# Tuning an antibody against a phage protein, one swap at a time

An arginine stood out from a helix of the target, and both chains of the antibody closed around it. The target was a coil-containing protein from an unclassified member of the Caudoviricetes, the tailed phages, and the sequence may be just one domain of it. The binder was an antibody Fv.

Target sequence: MSLENEIKELRASIITLTEVIANMQNAATTVEVGKAEKKKKSVETVTEQESSTKSKTVVATAKTHEDLKATCLKVARAADGNKAKVKAVLADYYAVKASDVPSDKIAEVIEKVEAI

Starting design: VH: EVQLVESGGGLVQPGGSLRLSCAASGFTLRGYLIHWVRQAPGKGLEWVARIYPIISDKNYADSVKGRFTISADTSKNTAYLQMNSLRAEDTAVYYCAREFWDLTDDDSIYWGQGTLVTVSS VL: DIQMTQSPSSLSASVGDRVTITCRASQDIKDDLAWYQQKPGKAPKLLIYSASDLHSGVPSRFSGSGSGTDFTLTISSLQPEDFATYYCQQDYSTLFTFGQGTKVEIK

This is the structural model for those sequences.
């Protein structure tokens, strides 16, 4: 049994954990009912306190490499030629795969991939 | 060790139905693109369908669209191919495969050993 | 659907020969092309992805080239274990398609 096989098993465990985290994010989103997307317009009539409560939901959706991977997979297979467009976006960040993208660029790259 | 094991093949009459299973072990199926590819005896490979279980995104070859349904049960780590209105030309070995992706960290492809479906009167 | 046409459909060769197989797409698929090897009774094995990138563990005698519509798989010095059927496959489209295959036989 080689080290490579042990690394693959670890990756499988990480994928399971990623699924759990995704479920937690979905639950948090569901519980953050409504946020009340109503905030800003009345502008911040409820700003103070609601902002604090709602910001938790936004923070709970912080983007990870697994989020980038999932976005790349979805967009690449959404239409003919999209794989090539996703490759081009990654290449602008000197990346061949999602894991090559620096952590501080993940959210930016996700937005660009979703705009395809 | 990563494995994909197909089952559910057999002999069925034209117009009949059959459900194939693809049981995954050594990885969590939910996070991967899973395909069915078939090969008629003595013939080449034909892609049939794909699912991305996380978002339930599904695609089918035109030759099976409307007759076949791909699905996954992540609690059983298993993908399925429901085949309805079977025809003689659906006779093939059916493989399931985990997609190799050069855009992700998953740079290994894994195929099952196949299950035979024979559609004959 | 994007049609993939391989040539030749079969060939006979000897150990040590240089073997070339071509694949033509019915439209521009950029470099979204893979090559697979299949031996009788076995599942296909990925050799080349993105037209020219060698998959992990594949011997360097295999190489791929081309882009757009015309692609080539080359085996620089054929070995006994290379007698198999080879398929190209495009994943440019959401509807994947394979070439019809090229059987490489011992002479």
């Amino acid at each position: 049994m080689s080290l490579e096989n042990e690394i693959k098993e670890l990756r499988a465990s990480i994928i399971t954990l990623t699924e759990v985290i995704a479920n937690m994010q979905n639950a948090a989103t569901t519980v953050e009912v409504g946020k009340a997307e109503k905030k800003k317009k009345s502008v911040e009539t409820v700003t103070e306190q609601e902002s604090s409560t709602k910001s938790k939901t936004v923070v709970a959706t912080a983007k990870t490499h697994e989020d980038l991977k999932a976005t790349c997979l979805k967009v690449a297979r959404a239409a003919d030629g999209n794989k090539a467009k996703v490759k081009a976006v990654l290449a602008d960040y000197y990346a061949v795969k999602a894991s090559d993208v620096p952590s501080d660029k993940i959210a930016e790259v996700i937005e660009k991939v979703e705009a395809i | 060790e990563v494995q994909l094991v197909e089952s559910g093949g057999g002999l069925v009459q034209p117009g009949g139905s059959l459900r194939l299973s693809c049981a995954a072990s050594g990885f969590t199926l939910r996070g991967y693109l899973i395909h069915w590819v078939r090969q008629a005896p003595g013939k080449g490979l034909e892609w049939v369908a794909r699912i991305y279980p996380i978002i339930s995104d599904k695609n089918y070859a035109d030759s099976v669209k409307g007759r076949f349904t791909i699905s996954a049960d992540t609690s059983k780590n298993t993908a399925y191919l429901q085949m309805n209105s079977l025809r003689a030309e659906d006779t093939a070995v059916y493989y399931c495969a985990r997609e190799f992706w050069d855009l992700t960290d998953d740079d290994s492809i894994y195929w099952g050993q196949g299950t035979l479906v024979t559609v004959s009167s | 659907d994007i049609q993939m046409t391989q040539s030749p459909s079969s060939l006979s060769a000897s150990v040590g020969d240089r073997v070339t197989i071509t694949c033509r797409a019915s439209q521009d698929i950029k470099d979204d092309l893979a090559w697979y090897q299949q031996k009788p009774g076995k599942a296909p094995k990925l050799l080349i992805y993105s037209a020219s990138d060698l998959h992990s563990g594949v011997p360097s005698r295999f190489s791929g080239s081309g882009s757009g519509t015309d692609f080539t798989l080359t085996i620089s010095s054929l070995q006994p274990e290379d007698f198999a059927t080879y398929y190209c496959q495009q994943d440019y489209s959401t509807l994947f398609t394979f070439g019809q295959g090229t059987k490489v036989e011992i002479k």

No experiment was run: every structure and every verdict on a swap was computed. Heavy and light chain residues carry the prefixes H: and L:, and unprefixed residues belong to the target. Numbering runs sequentially along each chain, not by an antibody scheme.

That arginine, R77, began with salt bridges to H:E99 and L:D91. Around it lay a greasy patch (L73, A76, V86, L90), several lysines, and a loop carrying D80 and G81. Each step made one swap in the parent, the best design up to that point.

## Step 1: W to F at position H:101

H:W101, in CDR-H3, rested against L73, A76 and R77. With phenylalanine there, the model judged the design more likely to bind, and it became the parent.

The pose shifted, and the new ring kept those neighbours while adding C72 and K83. A smaller aromatic group probably settled more easily between the target's helices.

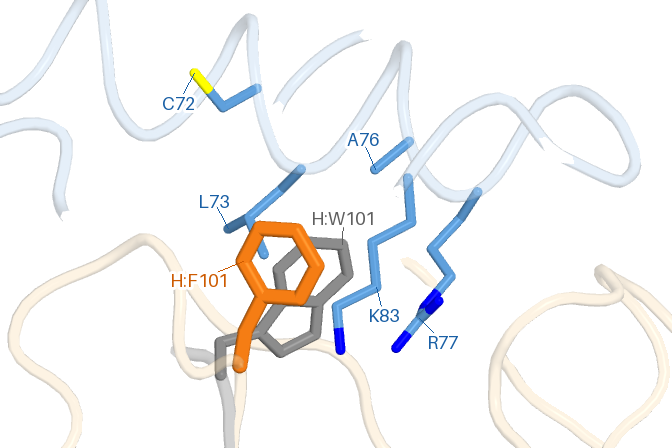
W to F at H:101 beside C72, L73, A76, R77 and K83, with the old side chain gray, the new one orange and target residues blue. In every panel, a dashed line is a polar contact in that particular model; some don't hold up in repeat predictions, and the text doesn't count them.

## Step 2: S to G at position L:93

In CDR-L3, L:S93 made a hydrogen bond to D80. Glycine left the design far less likely to bind, by the model, so serine stayed.

L:G93 only grazed R77 and D80. The binder moved, and L:D91 stopped packing against R77 and K83, though L:D32 gained a salt bridge to K83. Glycine's flexible backbone may have unsettled the whole loop.

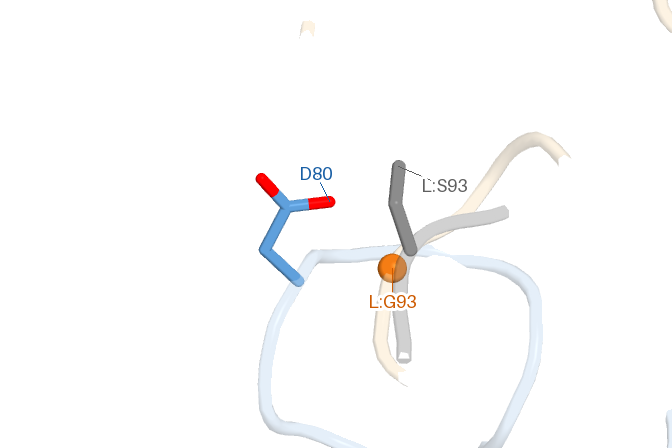
S to G at L:93, shown with D80.

## Step 3: D to E at position H:102

In the parent, H:D102 formed a salt bridge with K83. Lengthening it by one carbon raised the predicted likelihood of binding, and the swap was kept.

Glutamate retained the bridge, packed against K83 and made a backbone hydrogen bond to K97. In the shifted pose, H:D106 paired with K97 and L:D32 with K83, while H:D105 traded its bond to S99 for one to K97. The extra reach plausibly let this acidic loop meet the lysines more comfortably.

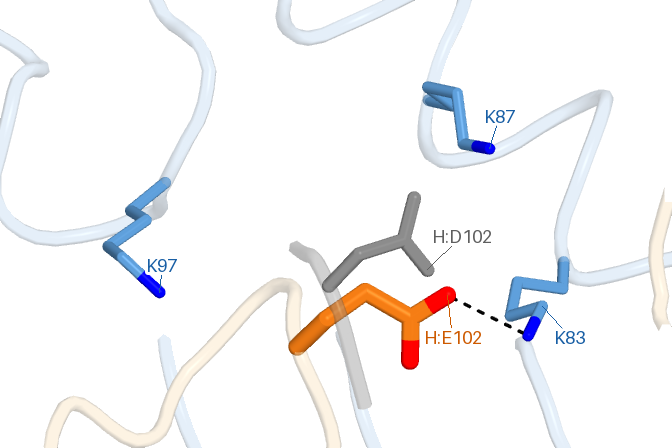
D to E at H:102 among K83, K87 and K97.

## Step 4: S to A at position L:93

This swap removed just the hydroxyl through which L:S93 bonded to D80. The model rated the design about as likely to bind as before, and the parent stood.

Alanine only brushed D80, so the hydrogen bond appeared dispensable. Glycine's trouble had more probably come from losing the side chain altogether, and with it some restraint on the backbone.

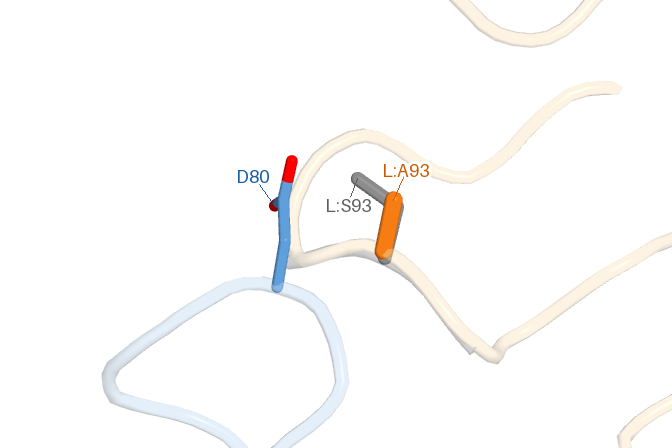
S to A at L:93, next to D80.

## Step 5: F to A at position H:101

The ring of H:F101 lay against L73, A76, R77 and K83. Cut back to alanine, it gave a design the model found less likely to bind, which was dropped.

Only a faint touch on L73 remained. As the pose changed, H:L103 left L90 and H:D106 lost its bridge to K97. The spot seemed to want intermediate bulk, with alanine too small and tryptophan larger than ideal.

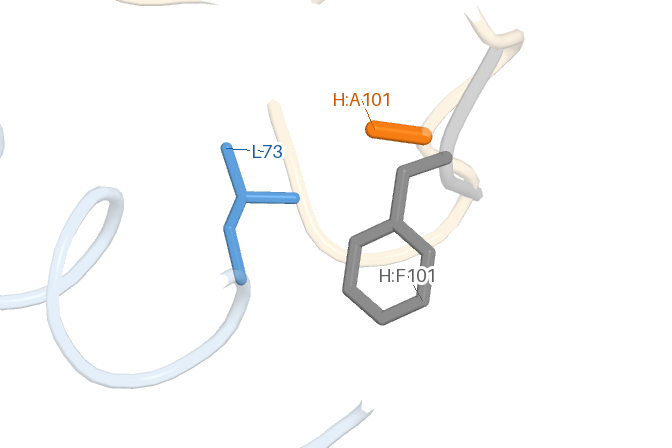
F to A at H:101, shown with L73.

## Step 6: E to W at position H:102

H:E102 held K83 by charge and packing, and K97 by a backbone hydrogen bond. Binding became less likely with tryptophan, according to the model, and glutamate was retained.

The large ring lay across K83, V86 and K87 but made neither polar link. The pose moved, and H:F101 came away from A76, R77 and K83. Added greasy surface apparently could not make up for a lost charge and a displaced neighbour.

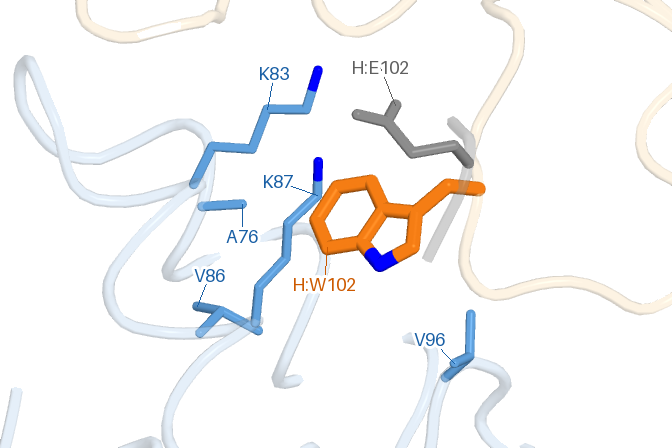
E to W at H:102, with A76, K83, V86, K87 and V96.

## Step 7: E to D at position H:99

H:E99, at the base of CDR-H3, formed a salt bridge with R77. The shorter acid lowered the modelled chance of binding and was not adopted.

Aspartate still made the bridge, and H:R50 even gained a hydrogen bond to the backbone of R77, so the contacts did not explain the decline. Perhaps reaching the arginine with a shorter arm drew the binder into a poorer pose.

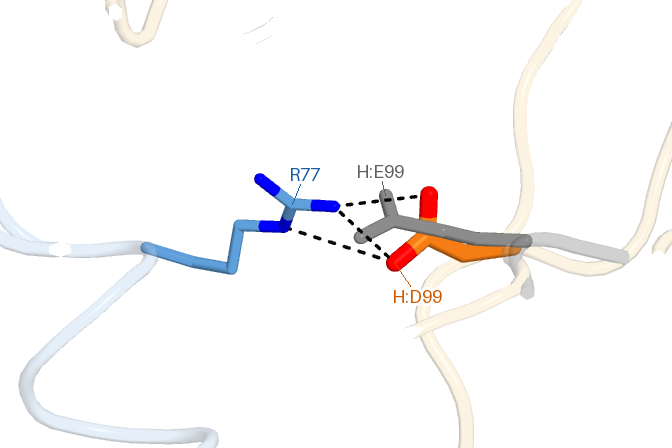
E to D at H:99, facing R77.

## Step 8: L to F at position H:103

H:L103 sat against V86, K87 and L90, and its backbone hydrogen-bonded to that of A98. Phenylalanine made the design more likely to bind, by the model, and this version took over as parent.

The ring kept all of that and also reached C72, L73, A76 and K83, spanning both helices. Nearby, H:T104 gained a backbone hydrogen bond to K97, while H:D105 and H:D106 let go of that lysine. Leucine had probably left part of a hydrophobic pocket empty.

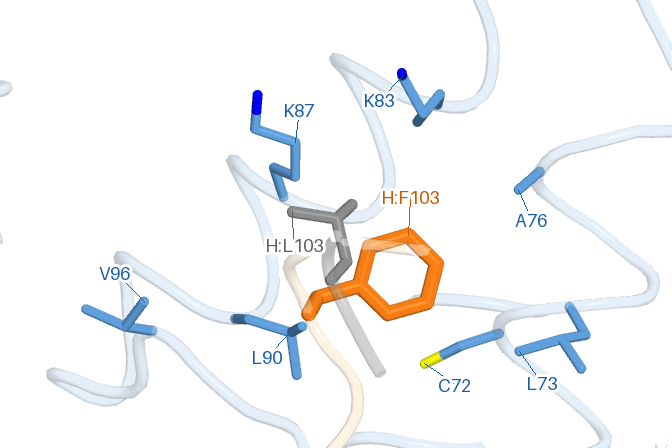
L to F at H:103, surrounded by C72, L73, A76, K83, K87, L90 and V96.

## Step 9: D to S at position H:105

In the new parent, H:D105 was again hydrogen-bonded to S99. Serine made predicted binding much less likely, so aspartate remained.

H:S105 scarcely met K97 or S99. With the pose altered, H:E102 and H:T104 both lost their backbone bonds to K97, and H:F103 slipped off L73. Since step 3 had lost the S99 bond and still improved, the aspartate may have mattered more for the loop's shape or its charge near K97.

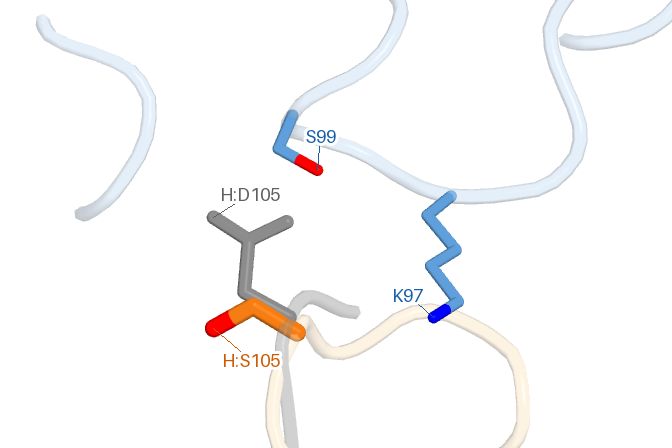
D to S at H:105, near K97 and S99.

## Step 10: S to G at position L:50

L:S50, in CDR-L2, made only glancing contact with K87. Glycine left the modelled likelihood of binding essentially level, and the parent was unchanged.

The pose moved, and the position now had no lasting contact with the target. Serine had presumably contributed little.

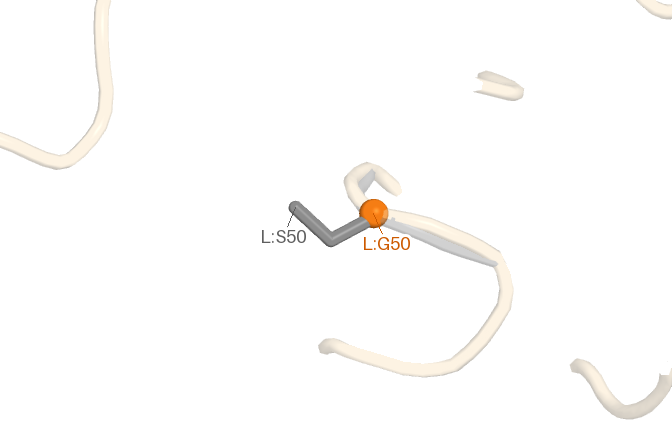
S to G at L:50, with no target residue close enough to draw.

## Step 11: Y to F at position H:32

H:Y32, in CDR-H1, made a hydrogen bond to K69. By the model, the phenylalanine version was neither more nor less likely to bind, and tyrosine stayed.

Without the hydroxyl, the ring merely skimmed K69. A bond to a flexible lysine at the rim was probably worth little, since water can stand in for it.

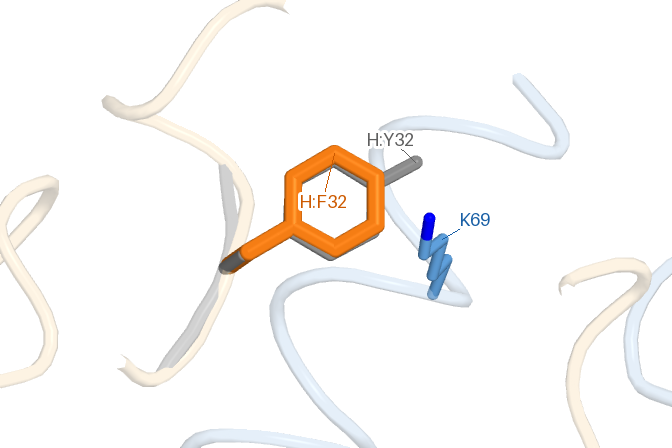
Y to F at H:32, beside K69.

## Step 12: S to K at position L:93

Here a long, positive side chain replaced the serine that bonded to D80. The predicted chance of binding fell sharply, and the swap was discarded.

Lysine packed against D80 and formed a salt bridge with it, so the contacts alone offered no explanation. Its bulk may have strained the loop, or its charge may have suited the largely positive site poorly. Together, the variants suggested a need for a small residue other than glycine.

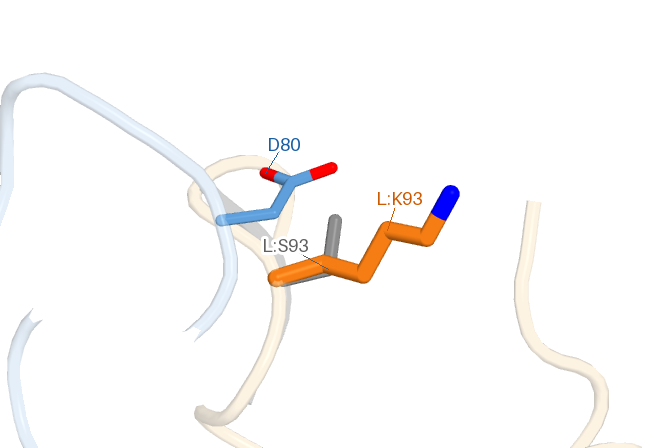
S to K at L:93, shown with D80.

## Step 13: Y to F at position L:92

L:Y92 leaned on D80 and G81, with a hydrogen bond between its backbone and that of G81. The model saw no real change in the likelihood of binding, so the parent carried on.

Phenylalanine preserved all these contacts. The ring and backbone seemed to do the work without help from the hydroxyl.

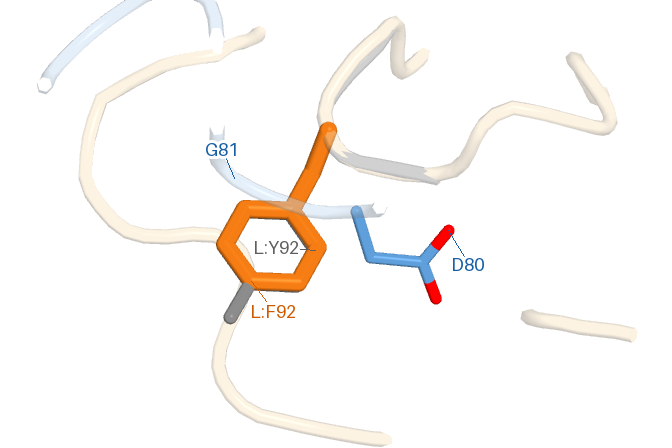
Y to F at L:92, against D80 and G81.

## Step 14: F to E at position H:103

H:F103 nestled among C72, L73, A76, K83, V86, K87 and L90, with its backbone bonded to A98. Glutamate produced a design far less likely to bind in the model's view, and phenylalanine was kept.

Only the contact with L90 survived. The binder shifted, H:F101 left R77, and H:E102 lost its bond to K97. Despite the lysines around it, the pocket was greasy, and burying a charge there was probably costly.

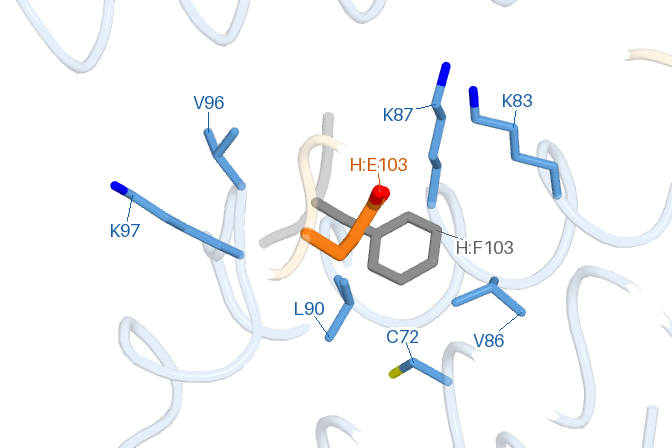
F to E at H:103, with C72, K83, V86, K87, L90, V96 and K97.

## Step 15: D to W at position L:53

L:D53, in CDR-L2, had no consistent contact with the target. With tryptophan, the model called the design less likely to bind, and it was set aside.

The pose shifted and the ring just reached N23, outside the main site. That hardly accounted for the result, though removing an acid may have weakened attraction to the lysine-rich surface.

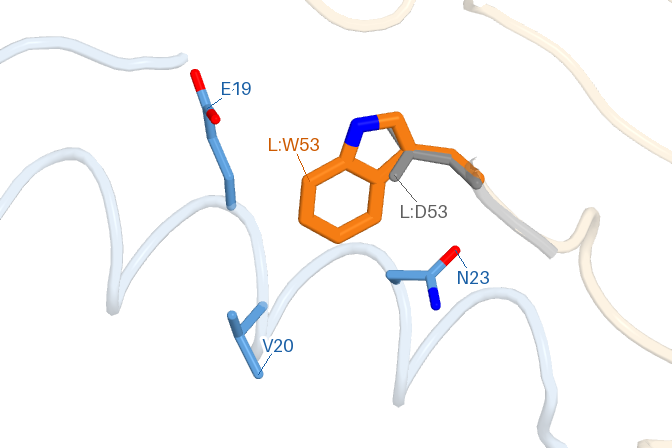
D to W at L:53, near E19, V20 and N23.

## Step 16: S to L at position L:52

L:S52 also stood clear of the target. Leucine made little difference to how likely binding was predicted to be, and the parent stayed.

The new side chain found no stable partner either, although the pose moved and H:F101 regained A76. The position probably lay too far from the interface to count.

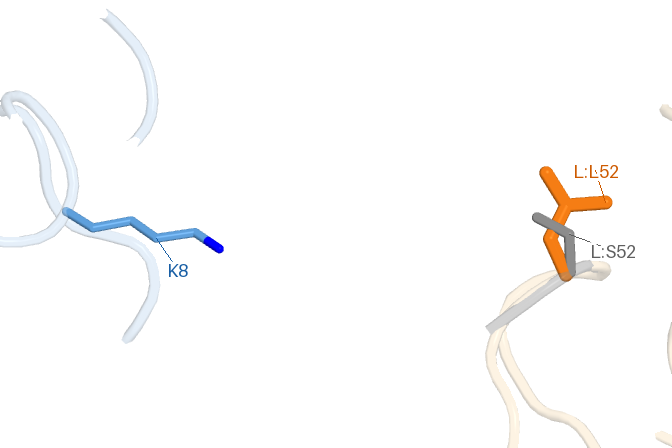
S to L at L:52, shown with K8.

## The final design

The best design came from step 8 and carried W to F at H:101, D to E at H:102 and L to F at H:103. By the model, it was far more likely to bind than the start, and its interface was confidently predicted.

Final design: VH: EVQLVESGGGLVQPGGSLRLSCAASGFTLRGYLIHWVRQAPGKGLEWVARIYPIISDKNYADSVKGRFTISADTSKNTAYLQMNSLRAEDTAVYYCAREFFEFTDDDSIYWGQGTLVTVSS VL: DIQMTQSPSSLSASVGDRVTITCRASQDIKDDLAWYQQKPGKAPKLLIYSASDLHSGVPSRFSGSGSGTDFTLTISSLQPEDFATYYCQQDYSTLFTFGQGTKVEIK

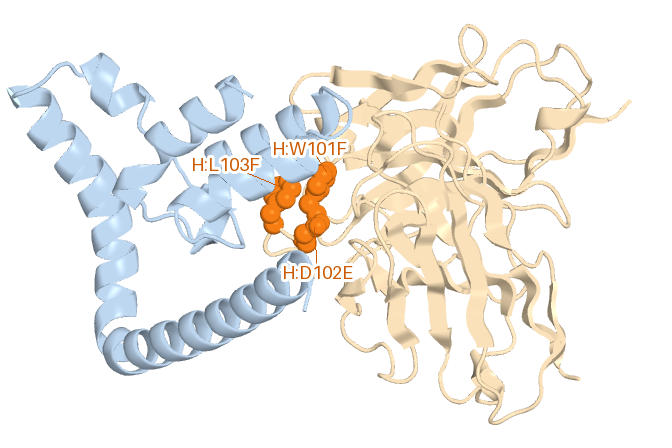
The final complex, with the target pale blue, the binder pale orange and the side chains that differ from the start as orange spheres.

## What this target wants

The predictions favored a CDR-H3 that combined a greasy centre with acidic surroundings. Phenylalanine did best at H:103, in the pocket lined by C72, L73, A76, V86 and L90, and at H:101, against L73, R77 and K83. Glutamate beat aspartate both at H:99, facing R77, and at H:102, facing K83 and K87. Aspartate was strongly preferred to serine at H:105.

On the light chain, L:93 needed a small side chain, serine or alanine, and L:92 accepted either tyrosine or phenylalanine. L:D91 bridged to R77 and K83, and L:D32 to K83, though neither was varied. The hydroxyl of H:Y32 and the serines at L:50 and L:52 mattered little.

The predictions argued most strongly against an acid in the H:103 pocket, serine at H:105, and glycine or lysine at L:93. They also disfavored shrinking H:101 to alanine and trading the acids at H:102 or L:53 for tryptophan.